The target, excisionase (possibly a single domain of it): MTEVEKTAQQEFDEIYITSSEIGQELGVCRATLVNARRRGLLPDPIIVNGAQIFIWKRDVVRPYLDAWRIMLQARRGELV

The starting antibody Fv: VH: EVQLQESGPSLVKPSQTLSLTCSVTGDSITKNHWSWIRKFPGNKLEYMGYIAQDGFTVYHPSLKSRISITRDTSKNQHYLQLSSVTTEDTATYYCANFFGDYWGEGTLVTVSA VL: DIVLTQSPATLSVTPGDSVSLSCRASQSVRNYLHWYQQKSHESPRLLIKYATTRVSGIPSRFSGSGSGTDFTLSINSVETEDFGMYFCQQLYSAQLTFGGGTKLEIK

This is the structural model for those sequences.
Amino acid sequence: MTEVEKTAQQEFDEIYITSSEIGQELGVCRATLVNARRRGLLPDPIIVNGAQIFIWKRDVVRPYLDAWRIMLQARRGELV
Amino acid sequence: EVQLQESGPSLVKPSQTLSLTCSVTGDSITKNHWSWIRKFPGNKLEYMGYIAQDGFTVYHPSLKSRISITRDTSKNQHYLQLSSVTTEDTATYYCANFFGDYWGEGTLVTVSA
Amino acid sequence: DIVLTQSPATLSVTPGDSVSLSCRASQSVRNYLHWYQQKSHESPRLLIKYATTRVSGIPSRFSGSGSGTDFTLSINSVETEDFGMYFCQQLYSAQLTFGGGTKLEIK
């Protein structure tokens, strides 16, 4: 099977996730994400120059995101 | 290498509280989320709940009135308490990390008069 | 509460056969589905995560497919060490659940 050569952007998107994408996925704002990091619900990010964007390797952060998503559901589901 | 081991009594009388300990070695329990799962006779698994690394707990709703998962970070242990047990709580109890990568050996707890 | 229905309940095969085990969810769990193996007298062992991703160290004869509500664990050329119980687990809902299991046994 011959693979099509990927662009740098495609390679980045396959491996890395940004704080913005996490916020969109979980329905949380930046402040909530920053607080979750301080509480240890996310591992330490990779810092991009200028410190305005945090990134993670998807395979490293995915377990944390799943646990956090479930925790958010449980807290919201407390009303049921 | 992360290792988990369950400990506690193998026999509990109905209406008593089942108390189990999970001892974790090879990593700090504050770095992960930790789960309790049980297997009934007949090979049915039930996810009982977990404790998050910040101490927040999530419980199966059928157990919510009877279950408590706690931890002692200084001992690197987390605990299961299940109150008001009946013979239907007879099962093999496992501790695991949230994602199921690491499991204890399991401990059979029999609830019998 | 999301119910996972595994079929068949028991699957009797000869070593060398290829098999497929089914897990059907009562509502979509997207790709938040894991597969476990549990042999007699052992703890469960994670085989496949997120429906399709084989865990490091798991033999390539194991593969997962599906999304949403219908999921399949495939074992190509079953080996004698593969006999035991297989469970699916969903992590979409905070009320994590396991399927009822499929027993893979020697014919």

The site comprised a helical stretch of the target from Arg62 to Arg75, together with Arg39 and the loop that follows it. The starting heavy chain lay against Gly40, Leu41, Ala67, Ile70 and Met71, while the light chain met Arg62, Asp66, Arg69 and Gln73. Antibody residues are prefixed H: or L: and numbered sequentially along each chain, and target residues have no prefix. All structures and binding outcomes here were predicted by computer, and none was measured. The parent sequence in each round was the best design up to that point.

The first round put asparagine in place of H:Asp54 and leucine in place of L:Ala94, and the design ranked far worse. In CDR-H2, the aspartate had formed salt bridges with Arg39 and Arg75. In CDR-L3, the alanine had sat against Ile70, Gln73 and Ala74. The variant had no reliable pose, so lost charge and added bulk both remained possible causes.

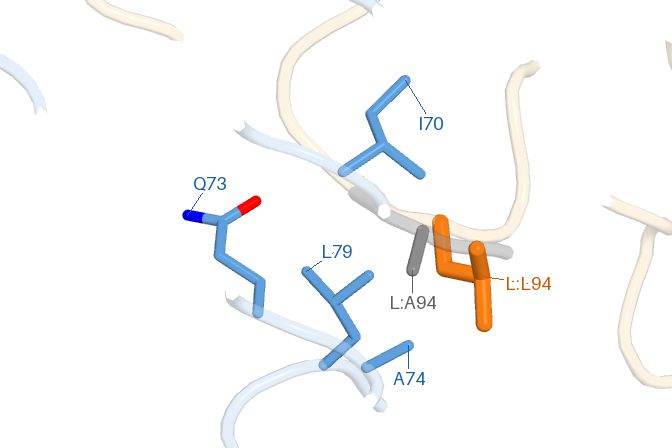
Leucine in place of L:Ala94 near Ile70, Gln73 and Ala74, with the old side chain gray, the new one orange and target residues blue. Dashes in these pictures mark polar contacts in a single prediction; the text goes by what most predictions agree on, which may be fewer bonds.

With glycine in place of L:Tyr92, computed binding went down. The tyrosine had hydrogen-bonded to Arg69 and Gln73 through its backbone. Glycine could in principle do the same, but its flexibility may have loosened CDR-L3, and the complex could not be modelled with confidence.

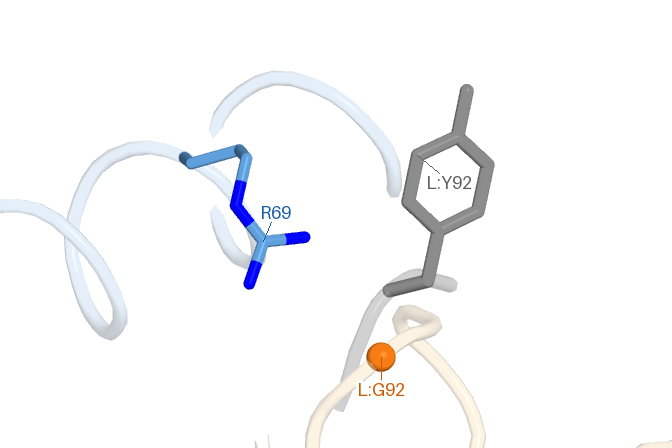
Glycine in place of L:Tyr92, beside Arg69.

Glycine in place of H:Asn32, together with phenylalanine in place of H:His33, ranked better and gave a new parent sequence. Neither residue at H:32 made a steady contact. Next to it in CDR-H1, histidine had touched only Ala67, whereas phenylalanine also reached Leu41 and Tyr64. A nonpolar ring plausibly suited this hydrophobic patch, though the two substitutions were not tested separately.

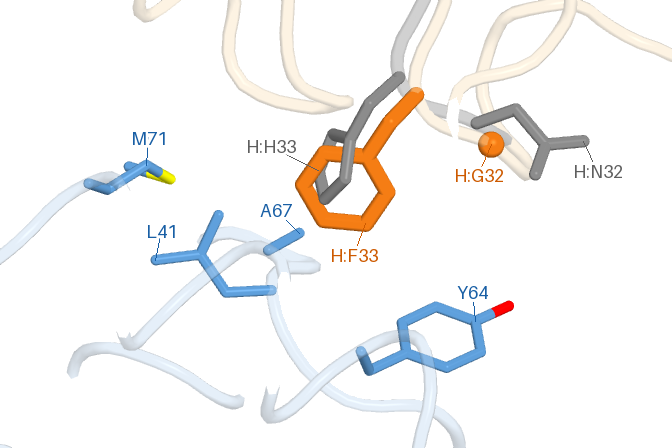
Phenylalanine in place of H:His33 and glycine in place of H:Asn32, with Leu41, Tyr64, Ala67 and Met71.

Alanine in place of H:Gln53 was predicted to be advantageous and was carried forward. The glutamine's hydrogen bond to the Gly40 backbone disappeared, but alanine still rested on that residue, and H:Gly32 gained a backbone-to-backbone hydrogen bond with it. The shorter side chain probably let CDR-H1 settle against the target loop.

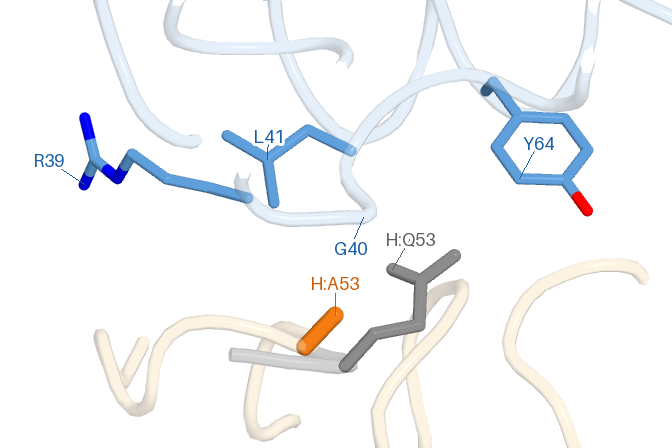
Alanine in place of H:Gln53, with Arg39, Gly40, Leu41 and Tyr64.

Methionine in place of H:Tyr50 left the ranking about level, so the parent sequence stood. Tyrosine had hydrogen-bonded to the backbone at Ala67 and Met71 and lain against Ile70 and Met71. Methionine kept only Ile70, and H:Phe98 lost its own contact there. The contacts did not explain why these losses cost so little.

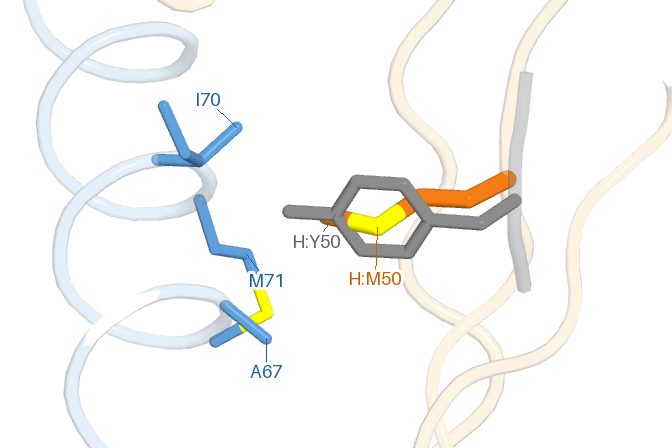
Methionine in place of H:Tyr50, facing Ala67, Ile70 and Met71.

Computed binding fell sharply with glutamine in place of H:Asp54. Glutamine still lay against Arg39 and Leu41, but being neutral it could not keep the salt bridge to Arg39. This pointed to the negative charge as important, and suggested that asparagine could have contributed to the first round's drop.

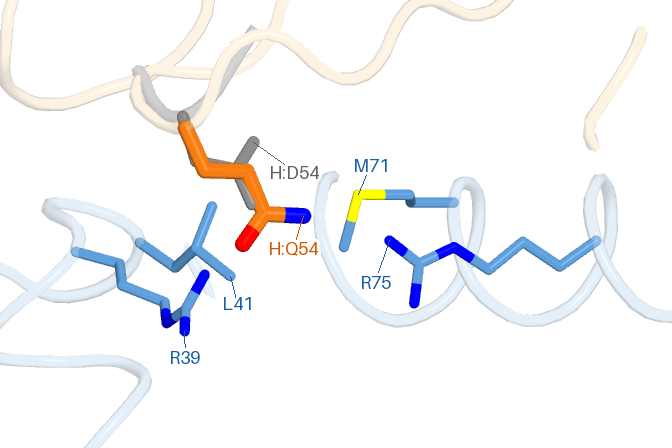
Glutamine in place of H:Asp54, with Arg39, Leu41, Met71 and Arg75.

A round combining arginine in place of H:Phe33 with methionine in place of L:Tyr50 ranked far lower. The phenylalanine had been nested among Leu41, Tyr64, Ala67, Trp68 and Met71, an unfavorable setting for a charge. The CDR-L2 tyrosine had touched Arg62 and hydrogen-bonded to Asp66 with a side chain that methionine could not mimic. No dependable pose emerged, and either substitution could have been responsible.

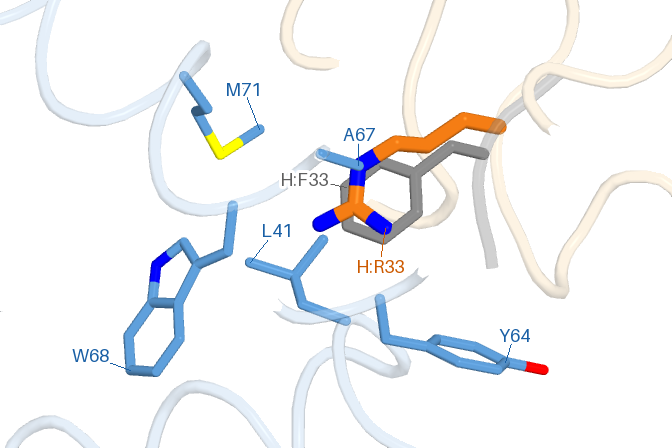
Arginine in place of H:Phe33, amid Leu41, Tyr64, Ala67, Trp68 and Met71.

Isoleucine in place of H:Val58 was predicted to be tolerated, without displacing the parent sequence. The larger side chain exchanged Met71 and Ala74 for Ile70. H:Tyr50 lost its hydrogen bond to Met71 and H:Lys64 its salt bridge to Glu78, neither at any evident net cost.

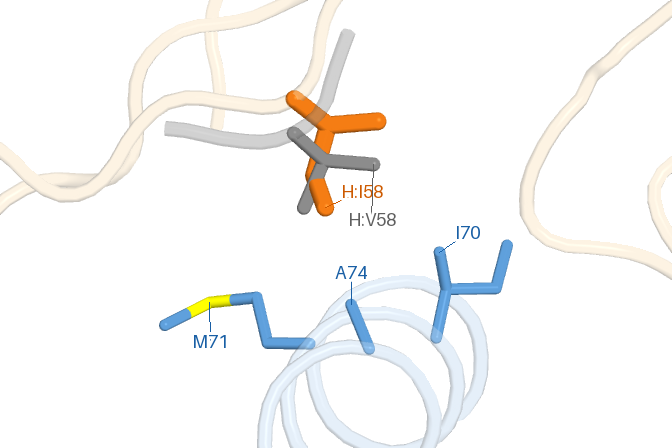
Isoleucine in place of H:Val58, near Ile70, Met71 and Ala74.

Leucine in place of H:Lys31 raised computed binding and joined the parent sequence. Lysine had formed a salt bridge with Asp44, whereas leucine packed against Gly40, Pro43 and Tyr64. An exposed ion pair competes with water and often contributes little, so covering nonpolar surface was probably the better trade.

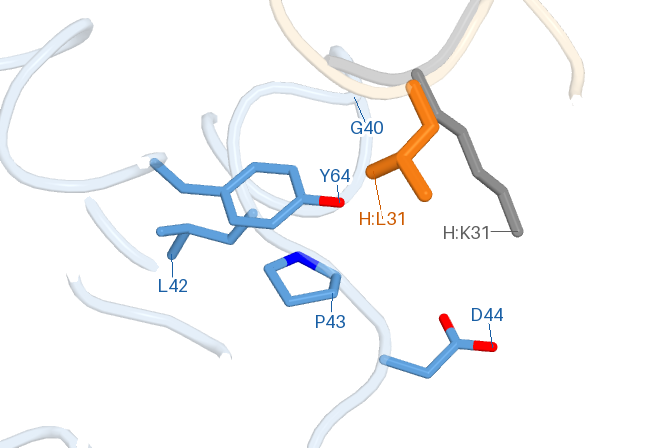
Leucine in place of H:Lys31, with Gly40, Pro43, Asp44 and Tyr64.

Proline in place of L:Ala94 ranked about the same and was not kept. By then the alanine only grazed Ile70, Gln73 and Ala74. Proline rested on Gln73, apparently adding little at this edge of the interface.

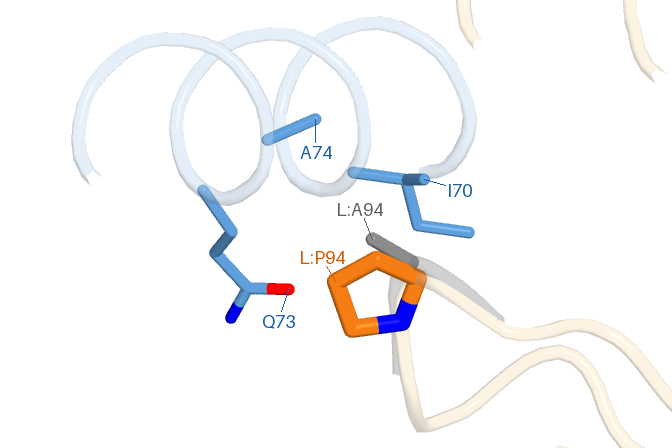
Proline in place of L:Ala94, beside Ile70, Gln73 and Ala74.

Tryptophan in place of H:Ala52, paired with leucine in place of H:Phe98, was predicted to be very damaging. Where alanine had just brushed Leu41 and Met71, tryptophan contacted both, along with Ala67 and Trp68. However, H:Phe33 lost Leu41 and Trp68, and H:Tyr50 lost its hydrogen bond to Ala67. In CDR-H3, leucine kept Ala67 but gave up Asp66 and Ile70. The tryptophan may have crowded a pocket already filled, although the smaller H:98 could also have mattered.

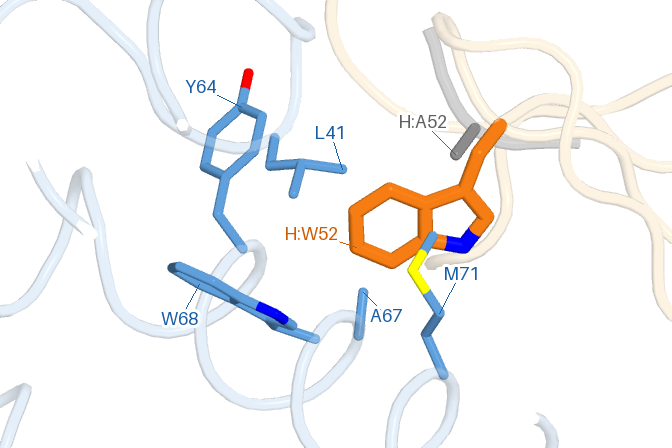
Tryptophan in place of H:Ala52, among Leu41, Tyr64, Ala67, Trp68 and Met71.

The design ranked much worse with glutamine in place of H:Gly32 and threonine in place of H:Phe99. Threonine retained the contact with Pro63. Glutamine, though, lost the backbone hydrogen bond to Gly40 and only skimmed Tyr64, while H:Leu31 came off Gly40 and Tyr64 and H:Phe33 came off Trp68. This suggested a displaced CDR-H1, without excluding a cost from losing the ring at H:99.

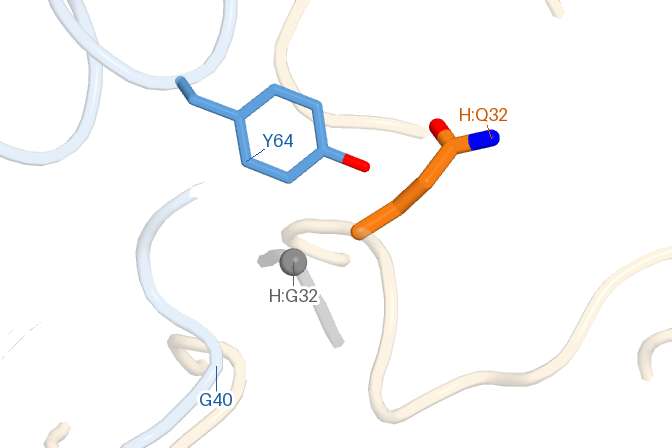
Glutamine in place of H:Gly32, near Gly40 and Tyr64.

Lysine in place of L:Leu91 and isoleucine in place of L:Tyr92 together ranked higher, and both were carried forward. Each position kept its backbone hydrogen bond to Arg69. The leucine's contact with Asp66 vanished, as did those of H:Phe98 and L:Leu96 with Ile70. Lysine might have complemented the charge of Asp66, but no salt bridge appeared, and the contacts left the gain unexplained.

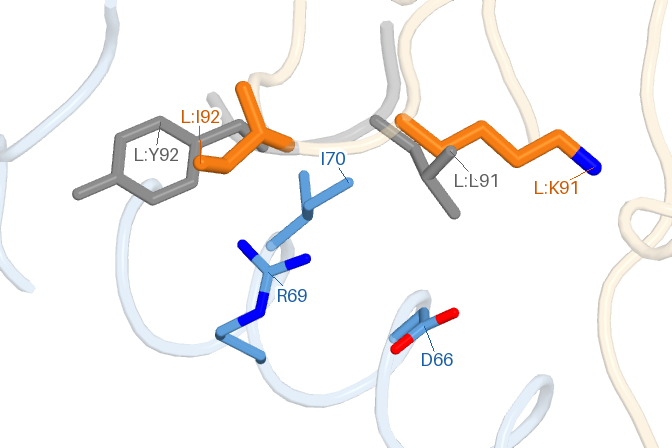
Lysine in place of L:Leu91 and isoleucine in place of L:Tyr92, with Asp66, Arg69 and Ile70.

Serine in place of H:Gly32 lowered computed binding. The hydrogen bond to Gly40 was lost, and H:Leu31 and H:Phe33 shed the same contacts as in the glutamine variant. Since even a small side chain did this, the close approach probably required glycine's size or backbone freedom.

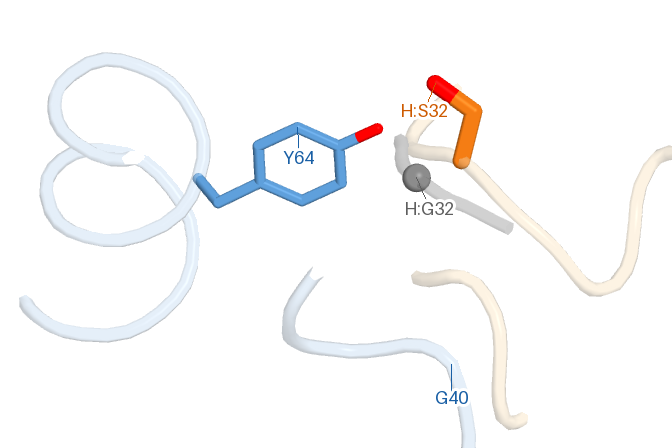
Serine in place of H:Gly32, near Gly40 and Tyr64.

With serine in place of L:Ile92, the ranking scarcely moved and isoleucine stayed. The backbone hydrogen bond to Arg69 persisted. Tyrosine, isoleucine and serine had all supported it, so the position appeared to work through its main chain, with glycine perhaps too flexible to hold it.

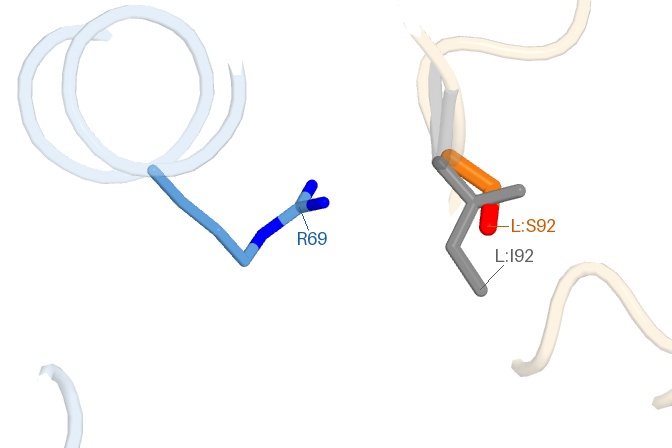
Serine in place of L:Ile92, beside Arg69.

Asparagine in place of H:Phe98, with phenylalanine in place of L:Ala94, ranked lower. The CDR-H3 ring had covered Asp66 and Ala67, whereas asparagine hardly reached Ala67, and H:Tyr50 lost its packing there too. The new ring at L:94 gained Gln73 and Ala74. Thinner packing on the helix was a plausible cause, but neither substitution was isolated.

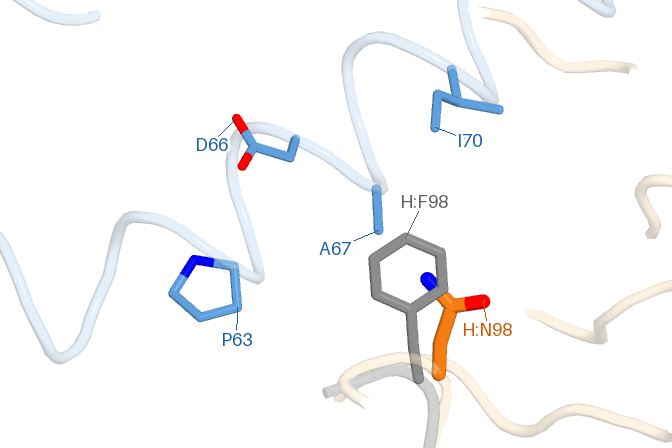
Asparagine in place of H:Phe98, with Pro63, Asp66, Ala67 and Ile70.

The best design overall carried H:Leu31, H:Gly32, H:Phe33, H:Ala53, L:Lys91 and L:Ile92. It ranked far better than the start, and its interface was predicted with confidence.

Its sequence: VH: EVQLQESGPSLVKPSQTLSLTCSVTGDSITLGFWSWIRKFPGNKLEYMGYIAADGFTVYHPSLKSRISITRDTSKNQHYLQLSSVTTEDTATYYCANFFGDYWGEGTLVTVSA VL: DIVLTQSPATLSVTPGDSVSLSCRASQSVRNYLHWYQQKSHESPRLLIKYATTRVSGIPSRFSGSGSGTDFTLSINSVETEDFGMYFCQQKISAQLTFGGGTKLEIK

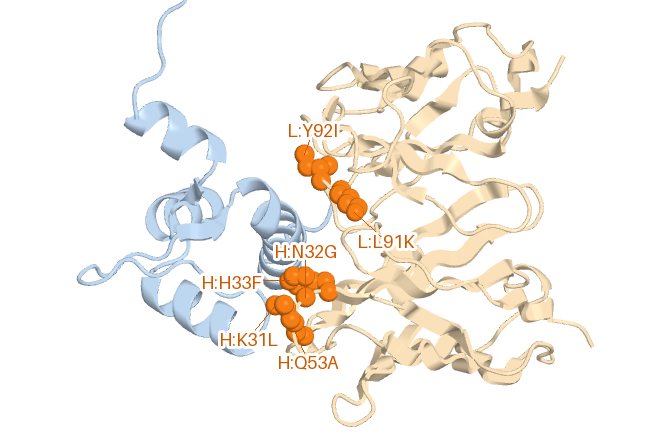
The whole final complex, with the target pale blue, the antibody pale orange and the side chains that differ from the start as orange spheres.

The predictions favored a close, nonpolar fit between the target's loop and helix: leucine at H:31 against Gly40 and Tyr64, and phenylalanine at H:33 among Leu41, Tyr64, Ala67, Trp68 and Met71. Glycine at H:32 and a small residue at H:53 went with backbone pairing to Gly40, and aspartate at H:54 supplied the charge for Arg39. Along the helix, the best design kept aromatic residues at H:98, H:99 and L:50, with the backbone of L:91 and L:92 bonded to Arg69. There was latitude for methionine at H:50, isoleucine at H:58, serine at L:92 and proline at L:94.

The clearest things to avoid were a neutral H:54, a side chain at H:32 and glycine at L:92. A charge at H:33, bulk at H:52 or L:94, and loss of the aromatic rings along the helix were also disfavored, though only in paired substitutions.